# Recognition of a DUF2508 Domain-Containing Protein by a Minibinder

The target is a DUF2508 domain-containing protein from *Paenibacillus*.

Target sequence: MFFWKNAGRAVEKRTQMQKELEEEQIYLEIEKAKAEWERAVRQFEEAQGEDEIDYAIYVLEAAERKYQIHLKRAKRAGMKKSAVMDRGMSV

Starting binder sequence: SFAEELLRALREKVRDDPDMRELVRAIEKALREDAPLDPDPEDPLDQYIAILRAIRKVFRKQRGSSSGSAKLLKKLYRIVRTAYRRMVQ

Predicted structure:
Amino acid sequence: MFFWKNAGRAVEKRTQMQKELEEEQIYLEIEKAKAEWERAVRQFEEAQGEDEIDYAIYVLEAAERKYQIHLKRAKRAGMKKSAVMDRGMSV
Amino acid sequence: SFAEELLRALREKVRDDPDMRELVRAIEKALREDAPLDPDPEDPLDQYIAILRAIRKVFRKQRGSSSGSAKLLKKLYRIVRTAYRRMVQ
């Protein structure tokens, strides 16, 4: 009885810890994608000449898409939009 | 909507520059034609990205026509980004 109850609580703690680790990973990827997007914005602002500007636009679009992908991940994981948006707002 | 507020800020900043006003009109047209017609009205980021995409689309159409256009589009991009940051902070 006691051993069986402790096994059930161990499973619950592992599942809770796995959820928290997954959410932390998603937050980290959002922060990384935000930083990459901020870098892409600076490169675009500094780019000179049409070829360099065109390249910078592709980089911007990829960074925006990556950021949106991770926000979608957060939504599927049930993370609160306000908490996720706070981490992603500085762009 | 959030997009309308961003576009209003853009129009106000460029009101005294005919060349920039023409670019803004082209951006608004691109936004109507190519963006999804119903971005999530409660998602400011989706609307902001749609406007940025419209700006870049106008720039690509004008590629090779004038180097001054690139500088104006960069200014428009910065104006929209600054307005977005102010509105979501």

All structures and outcomes here are computed predictions, not laboratory measurements.

## 1. Y77W

Binder Y77, in helix 4, rests against target F44 and L60. Under Y77W, predicted affinity goes down, and the starting design remains the parent sequence. The candidate cannot be placed reliably on the target; the larger indole may fit this hydrophobic patch poorly.

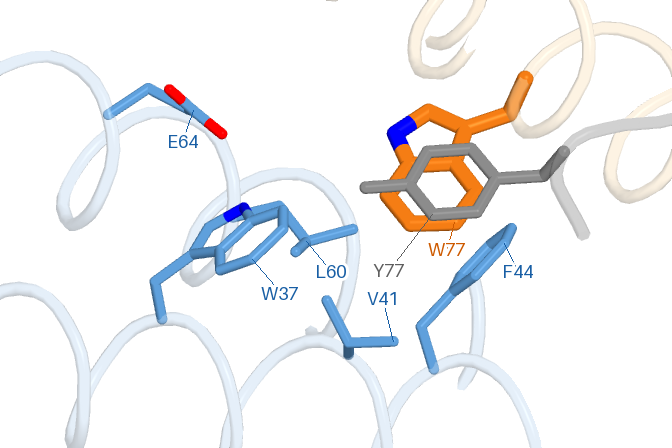
Y77W near target F44 and L60, with the old side chain gray, the new one orange and target residues blue. Only one of the repeated predictions is pictured each time, with dashes for its possible hydrogen bonds; the text goes by what most predictions agree on, which may be fewer bonds.

## 2. I49L/F59Y

In binder helix 3, I49 touches target W37 and Q68, while F59 touches target I53 and I57. The I49L/F59Y candidate is predicted to bind more strongly and becomes the parent sequence. Both positions keep their partners, and L49 also reaches target E64. Leucine's different branching may improve the fit, but neither replacement is tested alone.

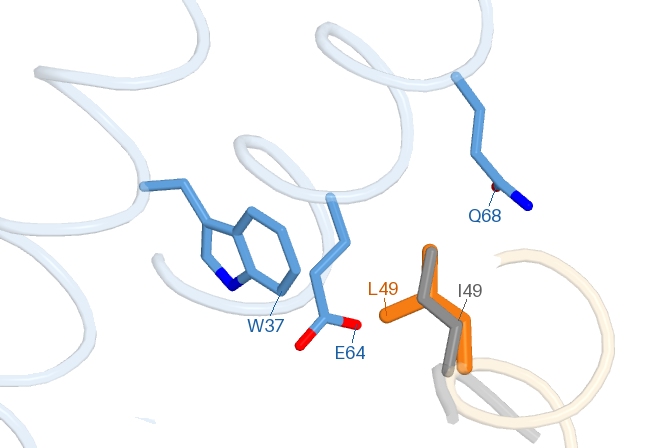
I49L beside target W37, E64 and Q68.

## 3. R60K/Y77K

Binder R60, in helix 3, forms a salt bridge with target E61, and Y77 covers target F44 and L60. Following R60K/Y77K, predicted affinity decreases sharply relative to the parent sequence, which is retained. No dependable bound arrangement emerges. A charge on the hydrophobic patch is a plausible cause, although the shorter side chain at 60 may contribute.

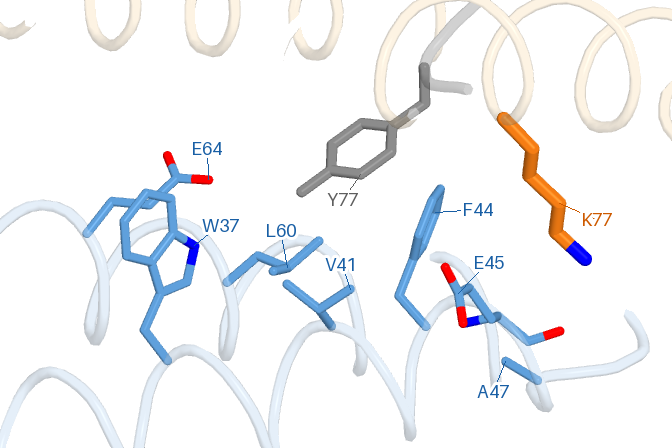
Y77K, overlaid on the earlier design's pose, near target F44 and L60.

## 4. L73A

Binder L73, in helix 4, lies against target F44. L73A helps predicted binding and is carried forward. Alanine only grazes target I57, but elsewhere binder Y59 gains packing and a hydrogen bond with target D54, and binder R60 meets target Y58. Binder R63 leaves target E50. Removing bulk may let helix 3 settle more favorably.

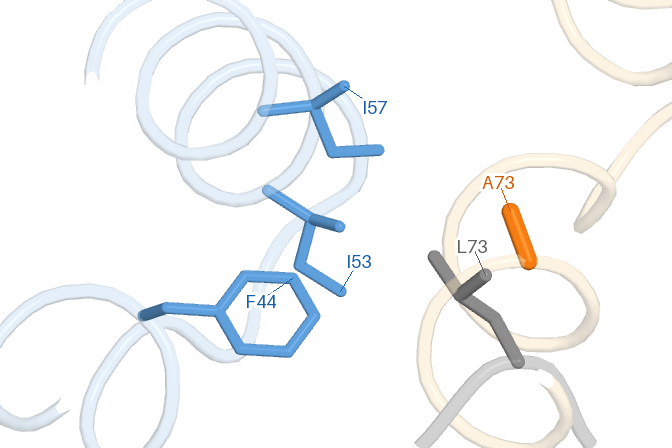
L73A among target F44, I53 and I57.

## 5. R60H

Binder R60 now leans on target Y58 while pairing with target E61. Under R60H, modelled affinity falls steeply, and the replacement is dropped. Histidine keeps the Y58 contact but offers E61 a hydrogen bond in place of a salt bridge. Being shorter and mostly uncharged, it probably complements this carboxylate less well.

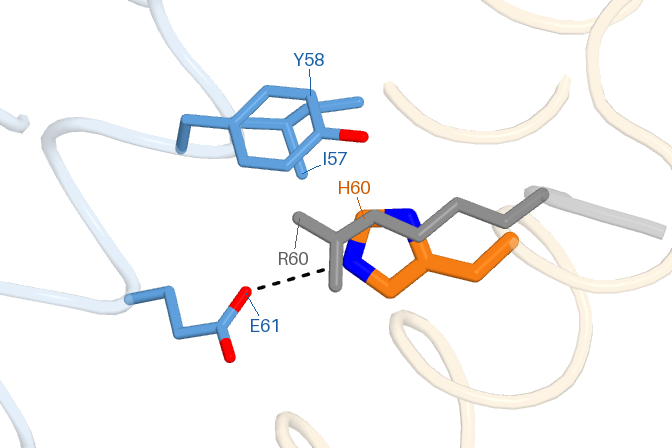
R60H beside target I57, Y58 and E61.

## 6. R56F

Binder R56, in helix 3, lies along target I57 and E61 and forms salt bridges with E61 and E64. The R56F candidate is predicted to bind far less strongly than the parent sequence, which stands. The ring contacts target F44, I57, L60 and E61, but both bridges vanish, as does the hydrogen bond from binder D46 to target Q68. Here the added packing apparently fails to repay the polar losses.

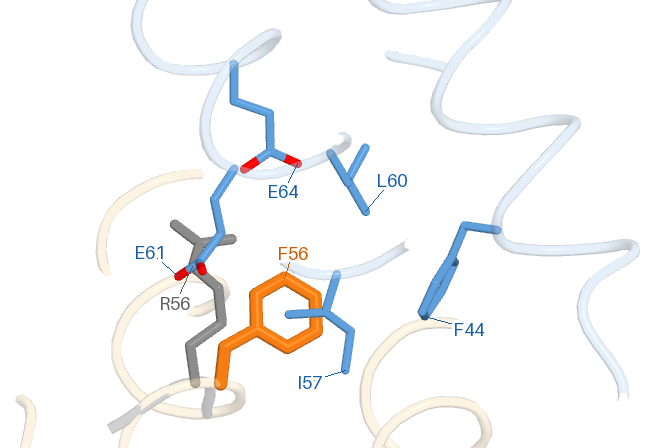
R56F among target F44, I57, L60, E61 and E64.

## 7. S69N/K71S

Binder S69 and K71, in helix 4, both make backbone hydrogen bonds to target E50. Following S69N/K71S, computed affinity decreases greatly, and the pair is discarded. Neither new residue holds a steady target contact. Side chains can influence backbone geometry, so one or both replacements may disturb how this helix end meets E50.

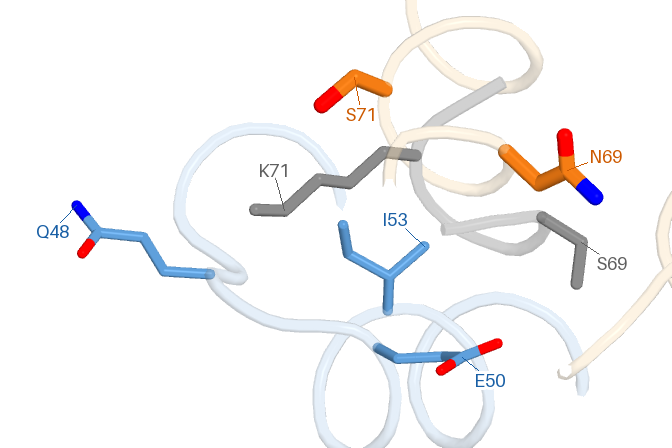
S69N/K71S near target Q48, E50 and I53.

## 8. R56F/R63K

Binder R56 bridges target E61 and E64, while R63, in a binder loop, pairs with target D54 and hydrogen-bonds to target Y58. R56F/R63K hinders predicted binding and is not kept. Lysine preserves both interactions of R63, whereas phenylalanine retains only packing against target I57 and E61. Binder L45 also loses target W37. The missing bridges at 56 are a likely cost.

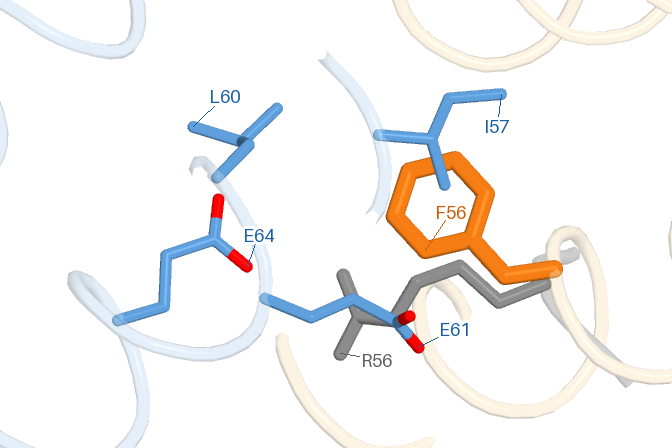
R56F beside target I57, L60, E61 and E64.

## 9. Y77M/R81W

In binder helix 4, Y77 touches target F44 and L60, and R81 touches target V41. Under Y77M/R81W, predicted affinity holds roughly steady, and the parent sequence stays. M77 contacts target F44 and I57, and W81 contacts target V41 and E45. Flexible, nonpolar methionine may substitute adequately for tyrosine, though the two replacements could offset each other.

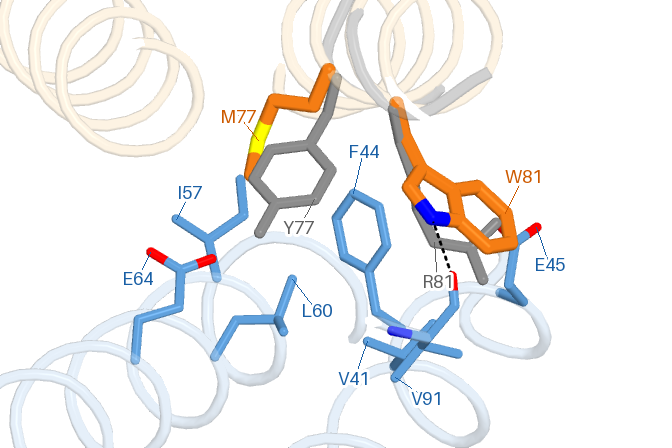
Y77M/R81W near target V41, F44, E45, I57 and L60.

## 10. K74Q

Binder K74, in helix 4, hydrogen-bonds to the target backbone at F44, E45 and A47, and lies against F44, E45 and I53. The K74Q candidate is expected to bind about as strongly as the parent sequence and is not adopted. Glutamine keeps these contacts except those with target E45, which binder R78 also loses. A neutral hydrogen-bond donor seems sufficient.

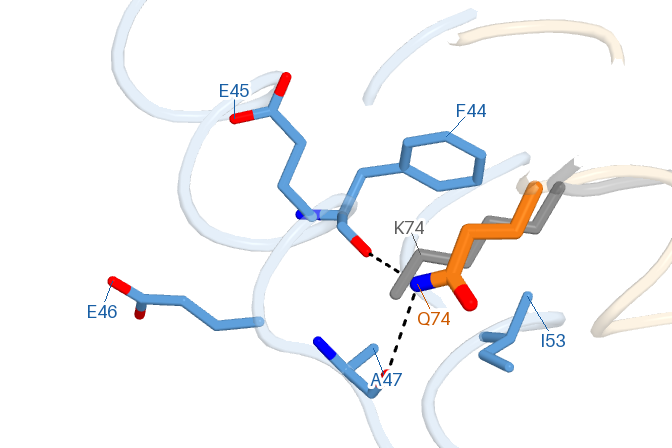
K74Q beside target F44, E45, A47 and I53.

## 11. R56L/R60H

Binder R56 and R60 both pair with target E61, and R56 also with target E64. Following R56L/R60H, modelled affinity decreases sharply, leaving the parent sequence in place. L56 rests on target I57 and E61, and H60 hydrogen-bonds to target Y58 and E61. All three salt bridges are gone, probably leaving the acidic patch poorly compensated.

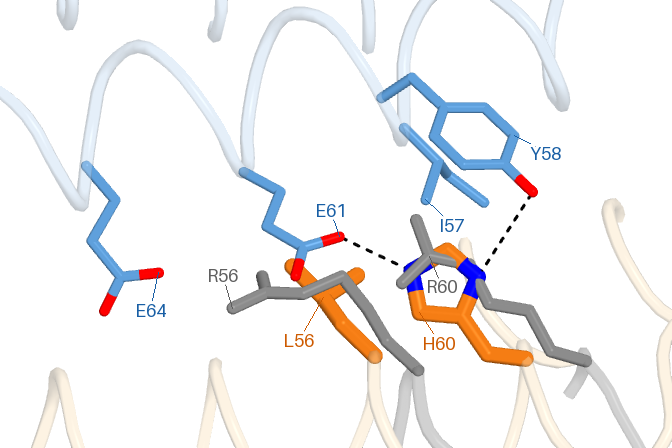
R56L/R60H near target I57, Y58, E61 and E64.

## 12. K74E

Binder K74 donates hydrogen bonds to the backbone of target F44, E45 and A47. K74E severely hinders predicted binding and is rejected. The candidate has no reliable position on the target. Unlike lysine or glutamine, a carboxylate cannot donate to backbone carbonyls, and nearby acidic residues may repel it.

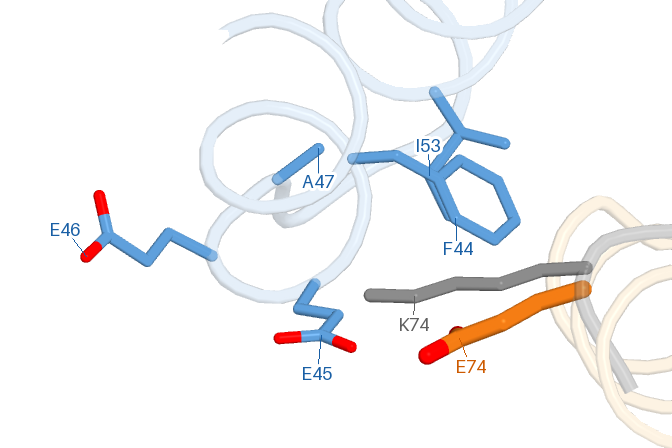
K74E near target F44, E45, E46 and A47.

## 13. L52N

Binder L52, in helix 3, makes only glancing contact with target E64. Under L52N, predicted affinity goes up, and the candidate becomes the parent sequence. Asparagine sits against E64 and hydrogen-bonds to it, while binder Y77 gains target I57. An amide likely suits this carboxylate better than a hydrocarbon does.

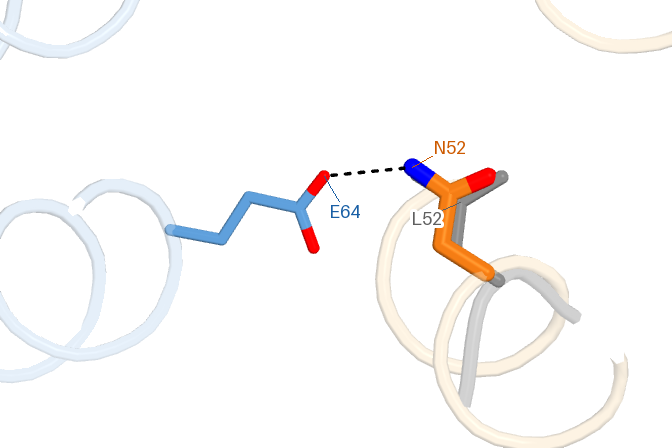
L52N beside target E64.

## 14. K74Q

In the new parent sequence, binder K74 still engages the backbone of target F44, E45 and A47. The K74Q candidate is predicted to bind about equally well, and lysine stays. Glutamine again bonds to F44 and A47, while backbone bonding to target E50 passes from binder S69 and K71 to G68. Donating hydrogen bonds appears to matter more at 74 than carrying a positive charge.

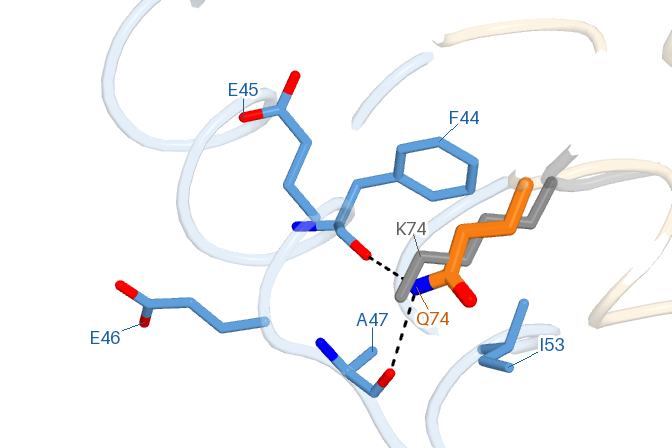
K74Q among target F44, E45, A47 and I53.

## 15. R56K/A70Y

Binder R56 bridges target E61 and E64. Binder A70, in helix 4, nestles against target E50 and I53, with a backbone hydrogen bond to E50. Following R56K/A70Y, computed affinity decreases greatly, and neither replacement is kept. Lysine bridges only E61, tyrosine spreads over target Q48, G49, E50 and I53 without the backbone bond, and the binder shifts. Crowding at 70, shorter reach at 56, or both may be responsible.

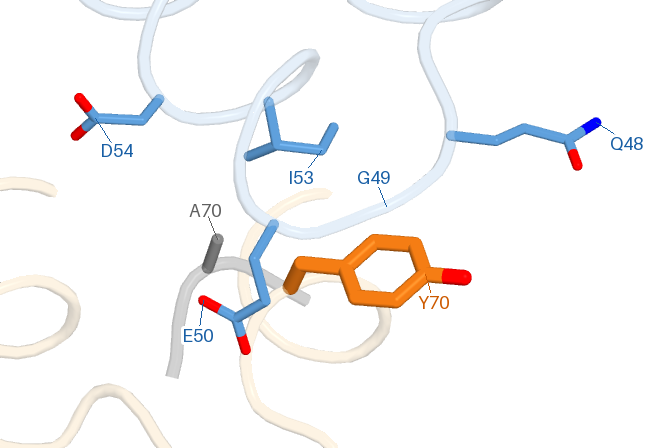
A70Y near target Q48, G49, E50 and I53.

## 16. R56F/R81K

Binder R56 pairs with target E61 and E64, and binder R81 touches target V41. R56F/R81K is predicted to be roughly binding-neutral, so the parent sequence stays. F56 contacts target F44, I57, L60 and E61, while K81 forms a salt bridge with target E45 and a hydrogen bond to the backbone of target V91.

K81 or the inherited N52 may cushion the loss of R56. The contacts do not settle this, since candidate 6 also gains a bridge from position 81 to E45 yet fares much worse.

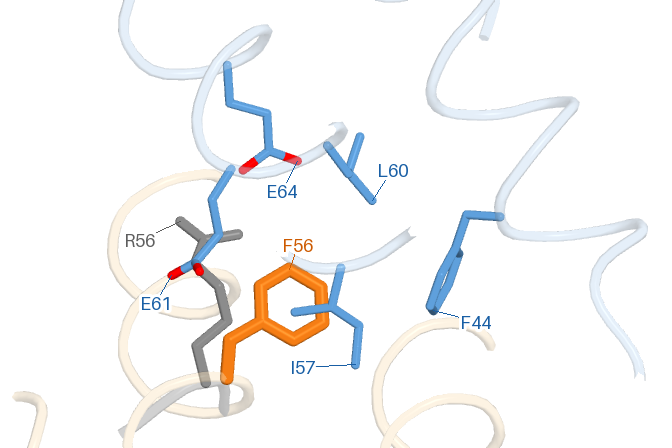
R56F near target F44, I57, L60, E61 and E64.

## 17. R60H

Binder R60 still rests on target Y58 and pairs with target E61. Under R60H, predicted affinity goes down, and arginine stays. Histidine again trades the salt bridge for a hydrogen bond, and binder R56 loses its own bridge to E61. The penalty is smaller than in candidate 5, but again suggests a preference for a long, charged side chain.

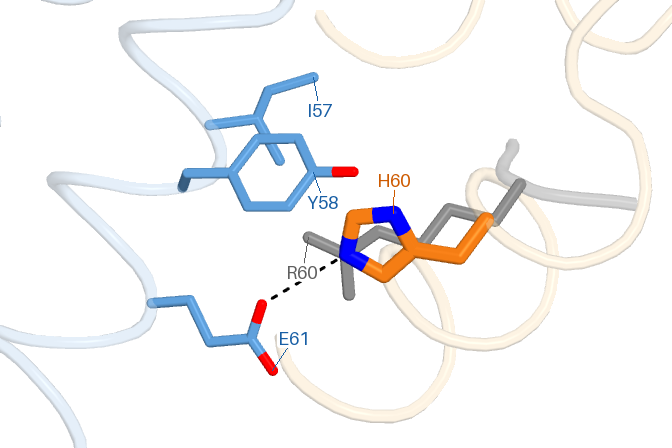
R60H with target I57, Y58 and E61.

## What the target asks of a binder

The best design is candidate 13, which carries I49L/L52N/F59Y/L73A. It is predicted to bind far better than the starting design, through a confidently modelled interface.

Final sequence: SFAEELLRALREKVRDDPDMRELVRAIEKALREDAPLDPDPEDPLDQYLAINRAIRKVYRKQRGSSSGSAKLAKKLYRIVRTAYRRMVQ

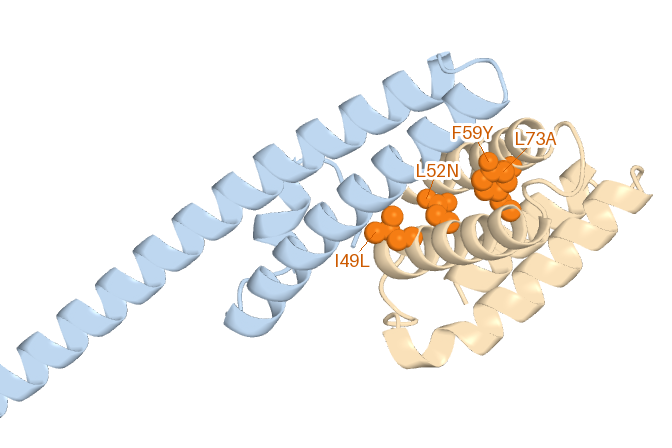
The final complex, with the target pale blue, the binder pale orange and side chains that differ from the start as orange spheres.

Along binder helix 3 and the following loop, the predictions favor cations and hydrogen-bond donors facing the target's acids. R56 and R60 serve target E61, R56 and N52 serve target E64, and Y59 and R63 serve target D54. Nearby, binder L45, Y48 and L49 supply nonpolar surface for target W37, although L49 and Y59 are supported only as a pair of replacements.

In helix 4, the predictions favor small alanine at 73, a donor such as lysine or glutamine at 74, and tyrosine, or possibly methionine, at 77 against target F44. They also favor preserving binder S69, A70 and K71, whose backbone holds target E50.

They disfavor histidine at binder position 60, glutamate at 74 and tryptophan at 77. Lysine at 77 and tyrosine at 70 are suspect, though each appears only with another replacement. Replacing R56 is risky: only one combination tolerates it, and none improves predicted binding.